Engineer: The target is bile acid 7-alpha dehydratase from Oceanospirillales: MTLEERIEKLEALEDIRQLKHRYLNACDLKEVEAIRDCFAEGDIVIDYGPIGLFKDRDSFVGLFQEMACHDHVIDLHHGANPEIEVDGNQASARWALYYFNINGDTGATRQLGGFYQDEYRRIAGSWRIIKTTFKAHSISE

The starting design is a 70-residue minibinder: SRREAAREFLRLAIEYGSPSFAGQIYEAARFVDDLDDDDDDLEEEIVKAMRDNGFPDKVIENFRDYVYGR

Predicted structure:
């Protein structure tokens, strides 16, 4: 592997970390356009089980607005421990998640831990999410 | 029972769904736990709990199909 290829791989790793952090922060802050921009245009796969299968970013953002964008929904998503594999313009990662939620109307709190499984593609110089799934591992009310 | 099936739908929604929705799903699930399996209006009481927690019509349609075959 050439020096240039090594540098490009390291830059891709950092760009993908920033992309995921940006997505998680945008979810917490309810920045819906920032959420949309984390995903590729066109065909993608967001598989959230009974909640639904989403094949484009606009349909997912619509659901996010309806379910999550309320003043009493107070979220914190901490992604950590990424295991990222980069191959040219494609990549995949497993991310640990710690999630904390407060209902601002009742004061109730909830915690959830789990793992994202993501796929990414570099498109026109920018990395985007093209597939994401999640599975809870520990759940506390 | 239908209440047990509803709880399973909500459990799966927490387990495999976006974490961003977990709080709202927990609230609906807690409400379902307080319902009576013998209630003649059970389906609509569960649907009301889901709507009160921000579930859009599309997800409620998935619920009705899963639990009641609608």

What does the site look like?

Analyst: The target has a pocket lined by aromatics, including Y48, F60 and F64, with polar groups on Y23, H77 and Y116. Around it lie I51, M67, R110 and K135. The binder's second helix and the preceding loop reach in. All structures and binding effects here are computed from models, not measured.

Engineer: The first template is the starting design. Its Y26 rests against target R110 and E141. Is Y26F predicted to engage the target more strongly?

Analyst: No, about as strongly. Phenylalanine keeps both contacts and adds target I139, so the hydroxyl seems dispensable. The template stays.

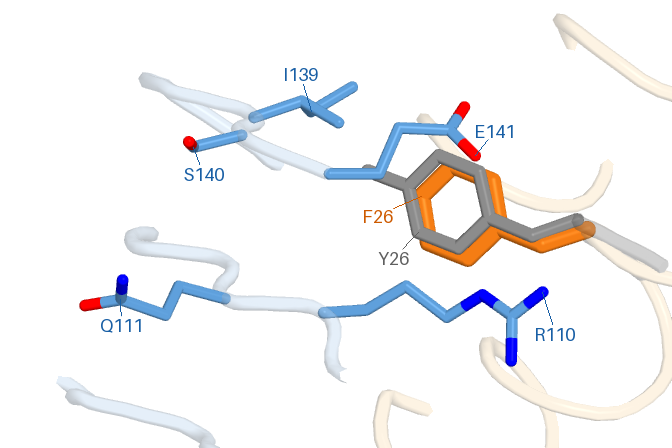
Y26F near target R110, I139 and E141, with the old side chain gray, the new one orange and target residues blue. Throughout, dashed lines are the polar contacts of just the one model drawn; a bond that most other predictions lack is treated as absent in the text.

Engineer: Binder E27 hydrogen-bonds to target N103 and forms a salt bridge with R110. Would E27I be expected to raise or lower binding?

Analyst: Lower it, by a lot. Isoleucine only grazes target H72 and N103. Losing both polar interactions probably explains the drop.

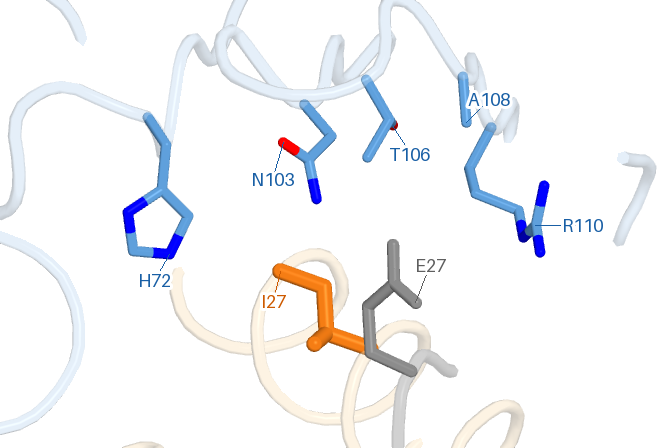
E27I near target H72, N103 and R110.

Engineer: Next are S20E, F21M and P56Y. Binder S20 hydrogen-bonds to target H77, F21 nestles among I51, F60, L63, F64, M67 and A68, and P56 touches L63 and M67. Would I regret ordering this?

Analyst: Probably; predicted binding gets much worse. Glutamate bonds to target Y23 and Y116, and tyrosine to the G62 and L63 backbone, but methionine loses I51 and A68. Poorer hydrophobic filling may contribute, though the effects can't be separated.

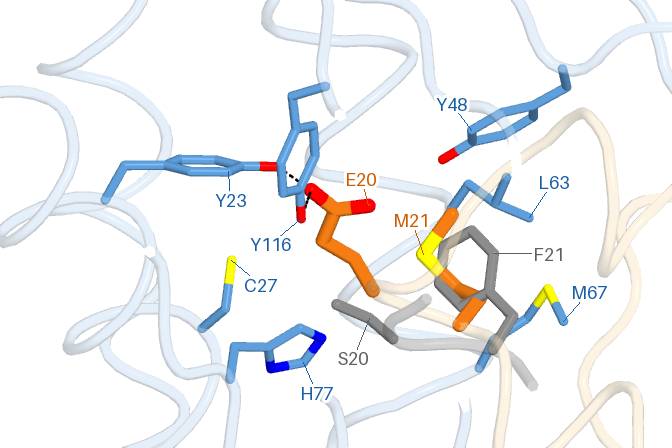
S20E and F21M near target Y23, L63, M67 and Y116.

Engineer: Binder Y16 touches target K135, Y26 lies against R110 and E141, and R30 sits near the like-charged R110. Is modelled binding lower or higher after Y16L, Y26L and R30I?

Analyst: Far lower. The variant has no reliable placement, so contacts can't explain it. Removing two aromatic rings is one possible cause.

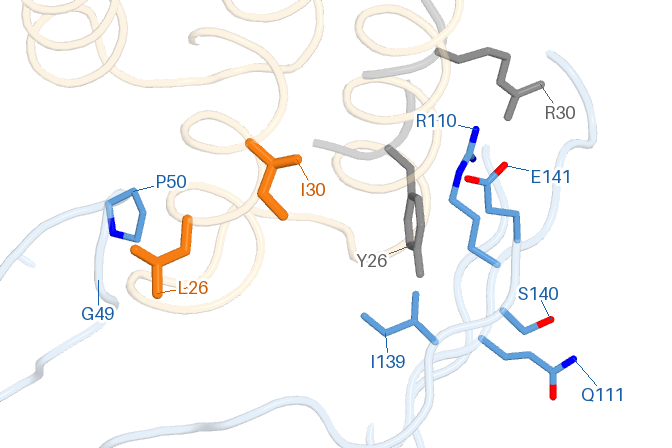
Y26L and R30I, overlaid on the earlier design's pose, near target R110, I139 and E141.

Engineer: S18, in the binder's loop, touches target Y48. What verdict would you give S18H?

Analyst: Favourable; predicted binding goes up. Histidine hydrogen-bonds to target Y23 and meets C27, Y48, F60 and F64. It likely fills space that serine leaves empty while supplying a polar partner. This becomes the template.

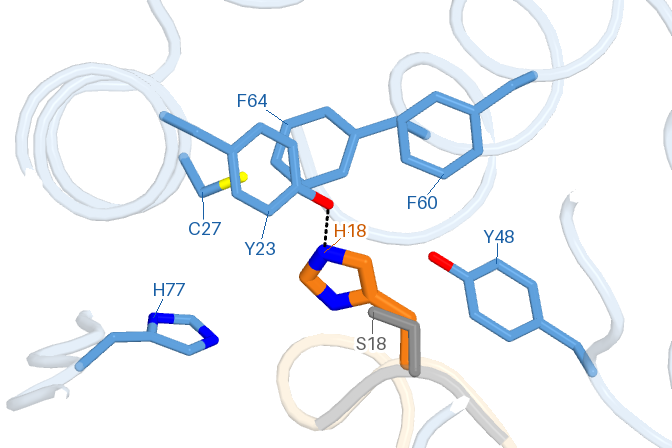
S18H among target Y23, C27, Y48, F60 and F64.

Engineer: I only have budget for improvements. Do F9Y, H18F and I25F together qualify? Binder F9 rests on target P50, H18 bonds to Y23, and I25 brushes I51 and M67.

Analyst: They don't; computed binding falls steeply. F18 keeps the pocket packing but loses the hydrogen bond, Y9 leaves target P50, and F25 meets M67. The pocket may need a polar partner, although the other substitutions could also be responsible.

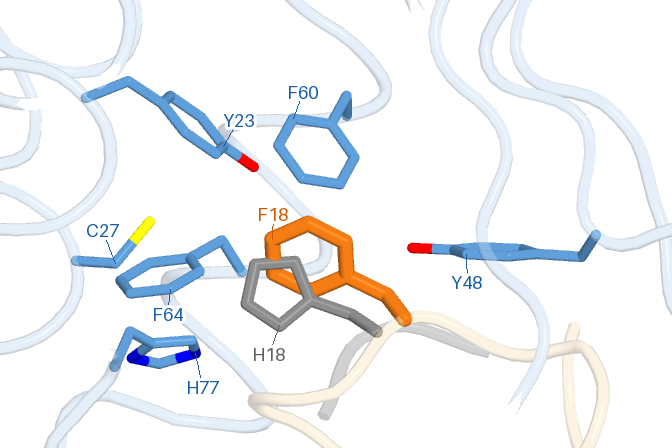
H18F among target Y23, Y48, F60 and F64.

Engineer: Binder G23 grazes target R110, Y26 packs there and bonds to E141, and E27 pairs with R110. Will G23M, Y26F and E27K strengthen predicted engagement?

Analyst: No, they weaken it greatly. Methionine reaches target N103, and phenylalanine trades E141 for I139. Lysine loses the salt bridge and brings positive charge toward R110. It is a likely culprit, given the E27I result and the earlier tolerance of Y26F.

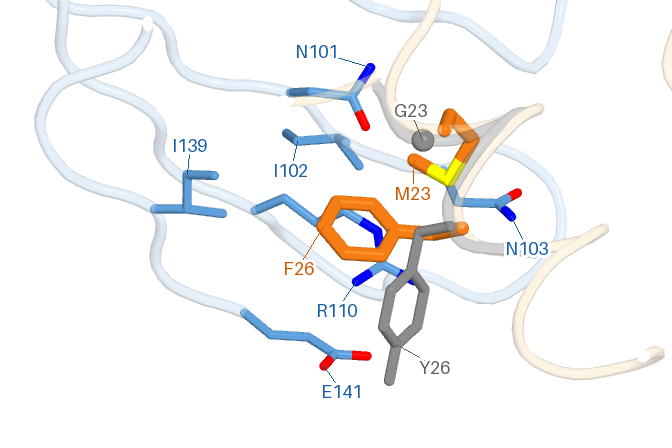
Y26F and G23M near target N103, R110, I139 and E141.

Engineer: Should H18E, G23Q and Q24P raise or lower binding? Binder H18 bonds to target Y23, G23 makes little contact, and Q24 bonds to the M67 backbone.

Analyst: Raise it, the predictions say. E18 hydrogen-bonds to target Y23, H77 and Y116. Q23 bonds to target N101 and the H72 and N103 backbone, while P24 leans on M67. Those polar networks plausibly help, but no substitution can take sole credit. All three enter the template.

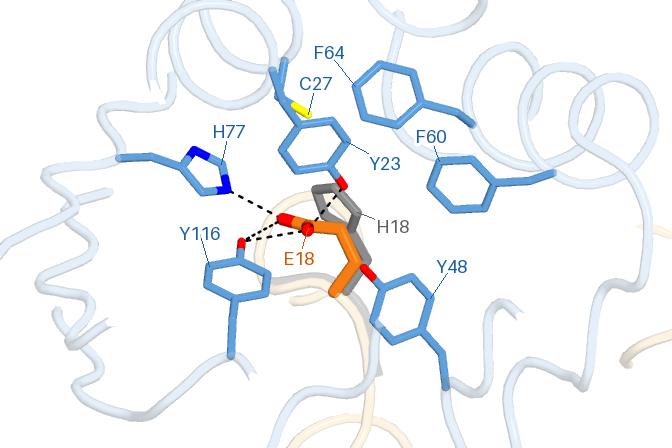
H18E among target Y23, Y48, H77 and Y116.

Engineer: Binder Y26 still rests against target R110 and E141. Would I regret ordering Y26F on this template?

Analyst: Not really; expected binding is essentially unchanged. Phenylalanine again adds target I139, and the ring appears sufficient. Tyrosine stays.

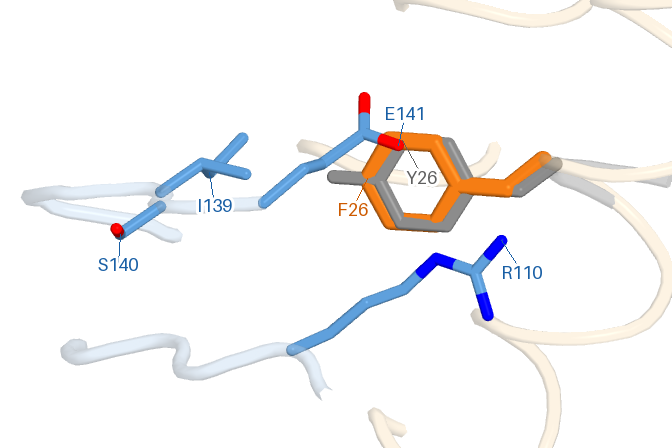
Y26F beside target R110, I139 and E141.

Engineer: Binder R30 now has no stable target contact. Is binding lower or higher after R30E?

Analyst: Neither; the prediction is about the same. Glutamate forms a salt bridge with target R110, but water may compete for such a peripheral pair. It isn't carried forward.

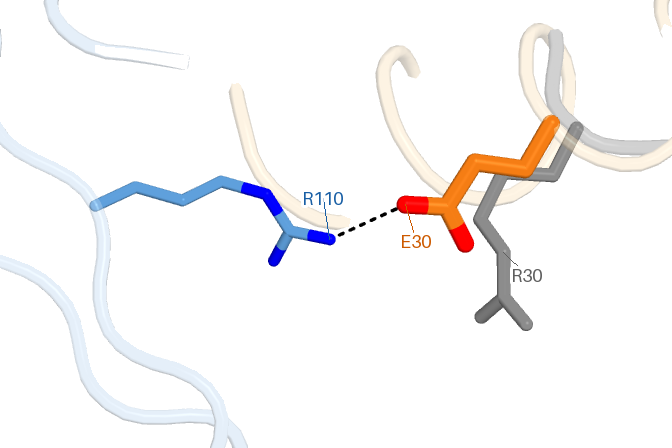
R30E beside target R110.

Engineer: F55, in a later binder loop, lies against target M67. What's your verdict on F55L?

Analyst: Neutral; modelled binding is flat. Leucine also contacts M67, suggesting that an aromatic ring is unnecessary here. The template is unchanged.

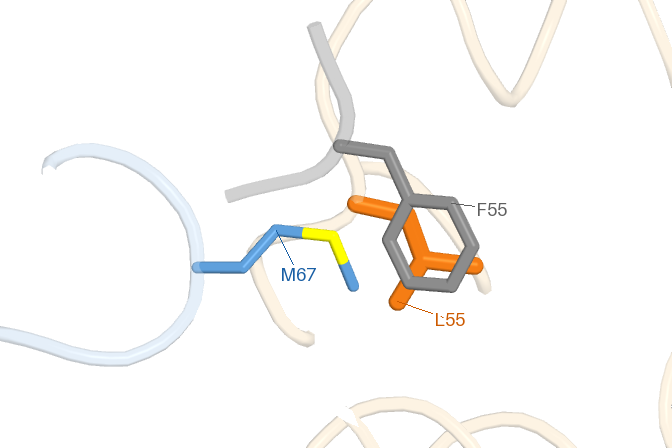
F55L beside target M67.

Engineer: Binder E18 bonds to target Y23, H77 and Y116, S20 to H77, and E27 to N103. Does a variant with E18L, S20D and E27V earn a place in my budget?

Analyst: It doesn't; predicted binding drops sharply. No dependable bound arrangement emerges, so the reason is uncertain. Leucine and valine side chains cannot supply the glutamates' hydrogen bonds, which may matter.

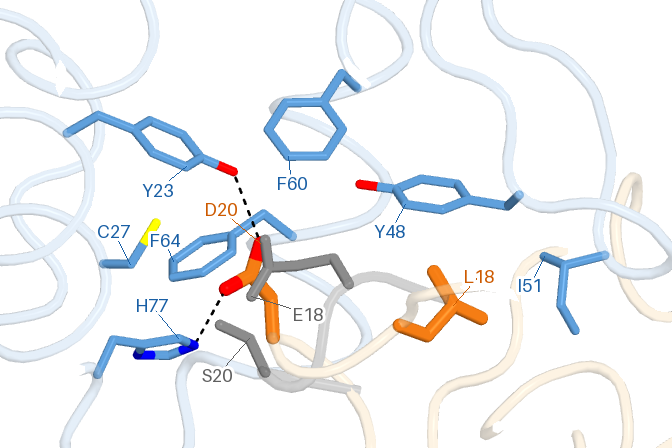
S20D and E18L near target Y23, Y48, F64 and H77.

Engineer: Binder F55 touches target M67, K58 has no lasting contact, and V59 rests on I51. Will F55M, K58Q and V59T engage the target more strongly?

Analyst: Yes, more strongly in the models. Methionine keeps the M67 contact. Q58 bonds to the target's L53 backbone, and T59 to the I51 backbone while preserving valine's packing. Satisfying that strand's backbone may outweigh the contacts lost by binder L12 and A13, though individual contributions are unknown. This is the new template.

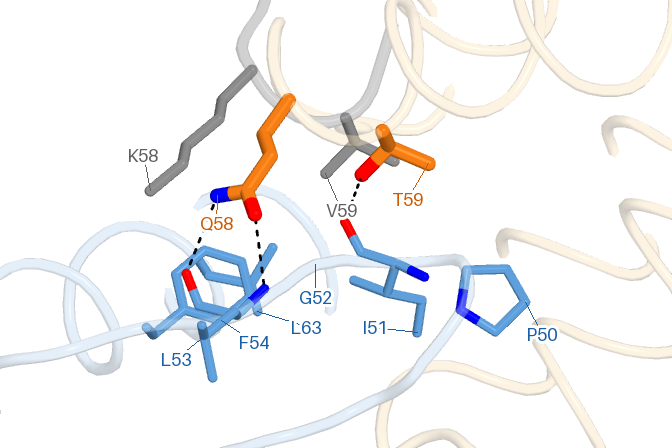
V59T and K58Q along target I51, G52 and L53.

Engineer: Binder A13 skims target P50 and I51, Y16 touches K135, and Y26 meets R110 and E141. Would you expect A13E, Y16F and Y26Q to raise or lower binding?

Analyst: Most likely lower it, substantially. E13 presses against target P50 and I51, F16 retains K135, and Q26 keeps only R110. Charge against a hydrophobic patch could be costly, as could losing the ring at 26.

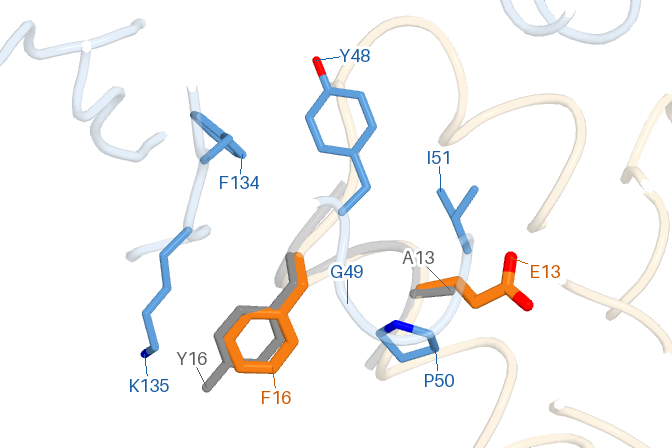
Y16F and A13E near target P50, I51 and K135.

Engineer: Binder E15 forms a salt bridge with target K135, G17 grazes Y48, I51 and F134, and F21 fills its hydrophobic cradle. Would I regret E15K, G17E and F21L?

Analyst: Probably; computed binding is much worse. K15 keeps a backbone bond to target A136 but loses the salt bridge. E17 lies against Y48 and I51, and L21 retains only Y48, L63 and M67. Charge mismatch and reduced packing could both contribute.

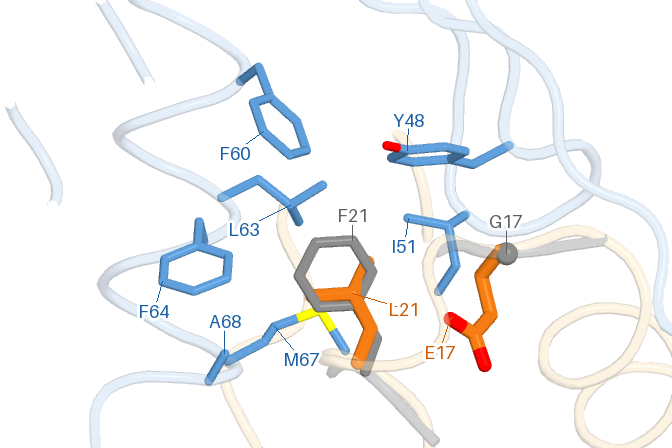
F21L and G17E near target Y48, I51, F60, F64 and M67.

Engineer: Binder E18 has its pocket hydrogen bonds, Q23 bonds to target H72 and N101, and T59 to I51. Is binding lower or higher after E18P, Q23W and T59L?

Analyst: Much lower, as predicted. Proline touches target Y48 and I51, tryptophan shifts toward Y99, R110 and I139, and leucine stays on I51. All three positions lose their hydrogen bonds, and packing apparently cannot compensate.

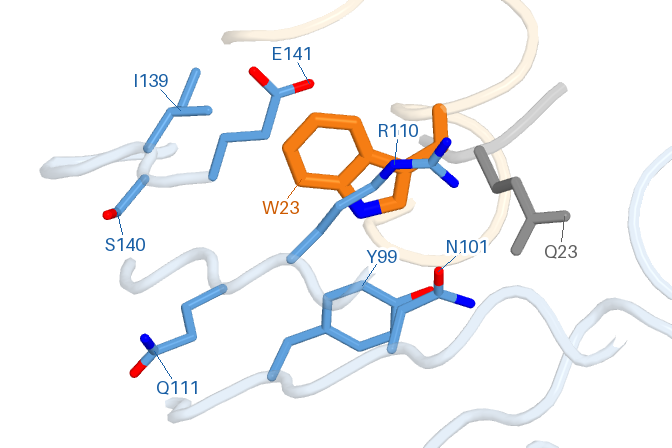
Q23W near target Y99, N101, R110 and I139.

Engineer: Which design comes out best?

Analyst: The template carrying S18E, G23Q, Q24P, F55M, K58Q and V59T, predicted to bind far better than the start: SRREAAREFLRLAIEYGEPSFAQPIYEAARFVDDLDDDDDDLEEEIVKAMRDNGMPDQTIENFRDYVYGR

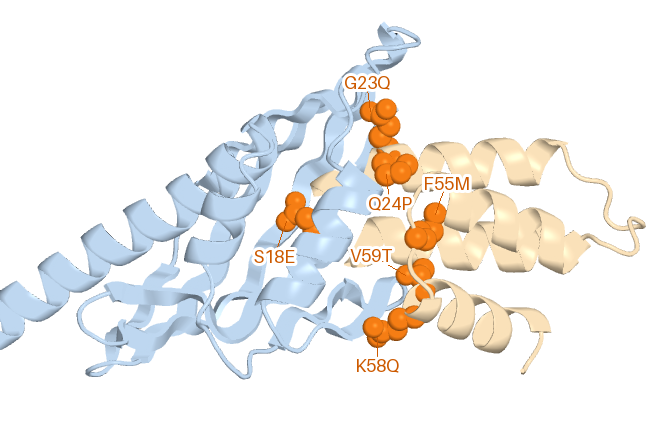
The final complex, with the target pale blue, the binder pale orange and side chains that differ from the start as orange spheres.

Engineer: So what does this target want from a binder?

Analyst: The predictions favor polar anchors around a hydrophobic centre. Binder position 18 suits a hydrogen-bonding side chain, with glutamate reaching target Y23, H77 and Y116. Beside it, P19 fits against target Y99 and F134, S20 bonds to H77, and F21 fills the nonpolar cradle.

Further out, the best design uses Q23 and E27 toward target N101 and N103, E15 opposite K135, and Q58 and T59 along the I51 to L53 backbone. Position 26 accepts tyrosine or phenylalanine, 55 tolerates different hydrophobic residues, and an acid at 30 brings no clear gain.

The models argue against replacing polar anchors with nonpolar residues, shrinking the side chain at 21, putting lysine opposite target R110 or K135, and placing acids against I51. Most of that evidence comes from combined substitutions; only E27I isolates a loss.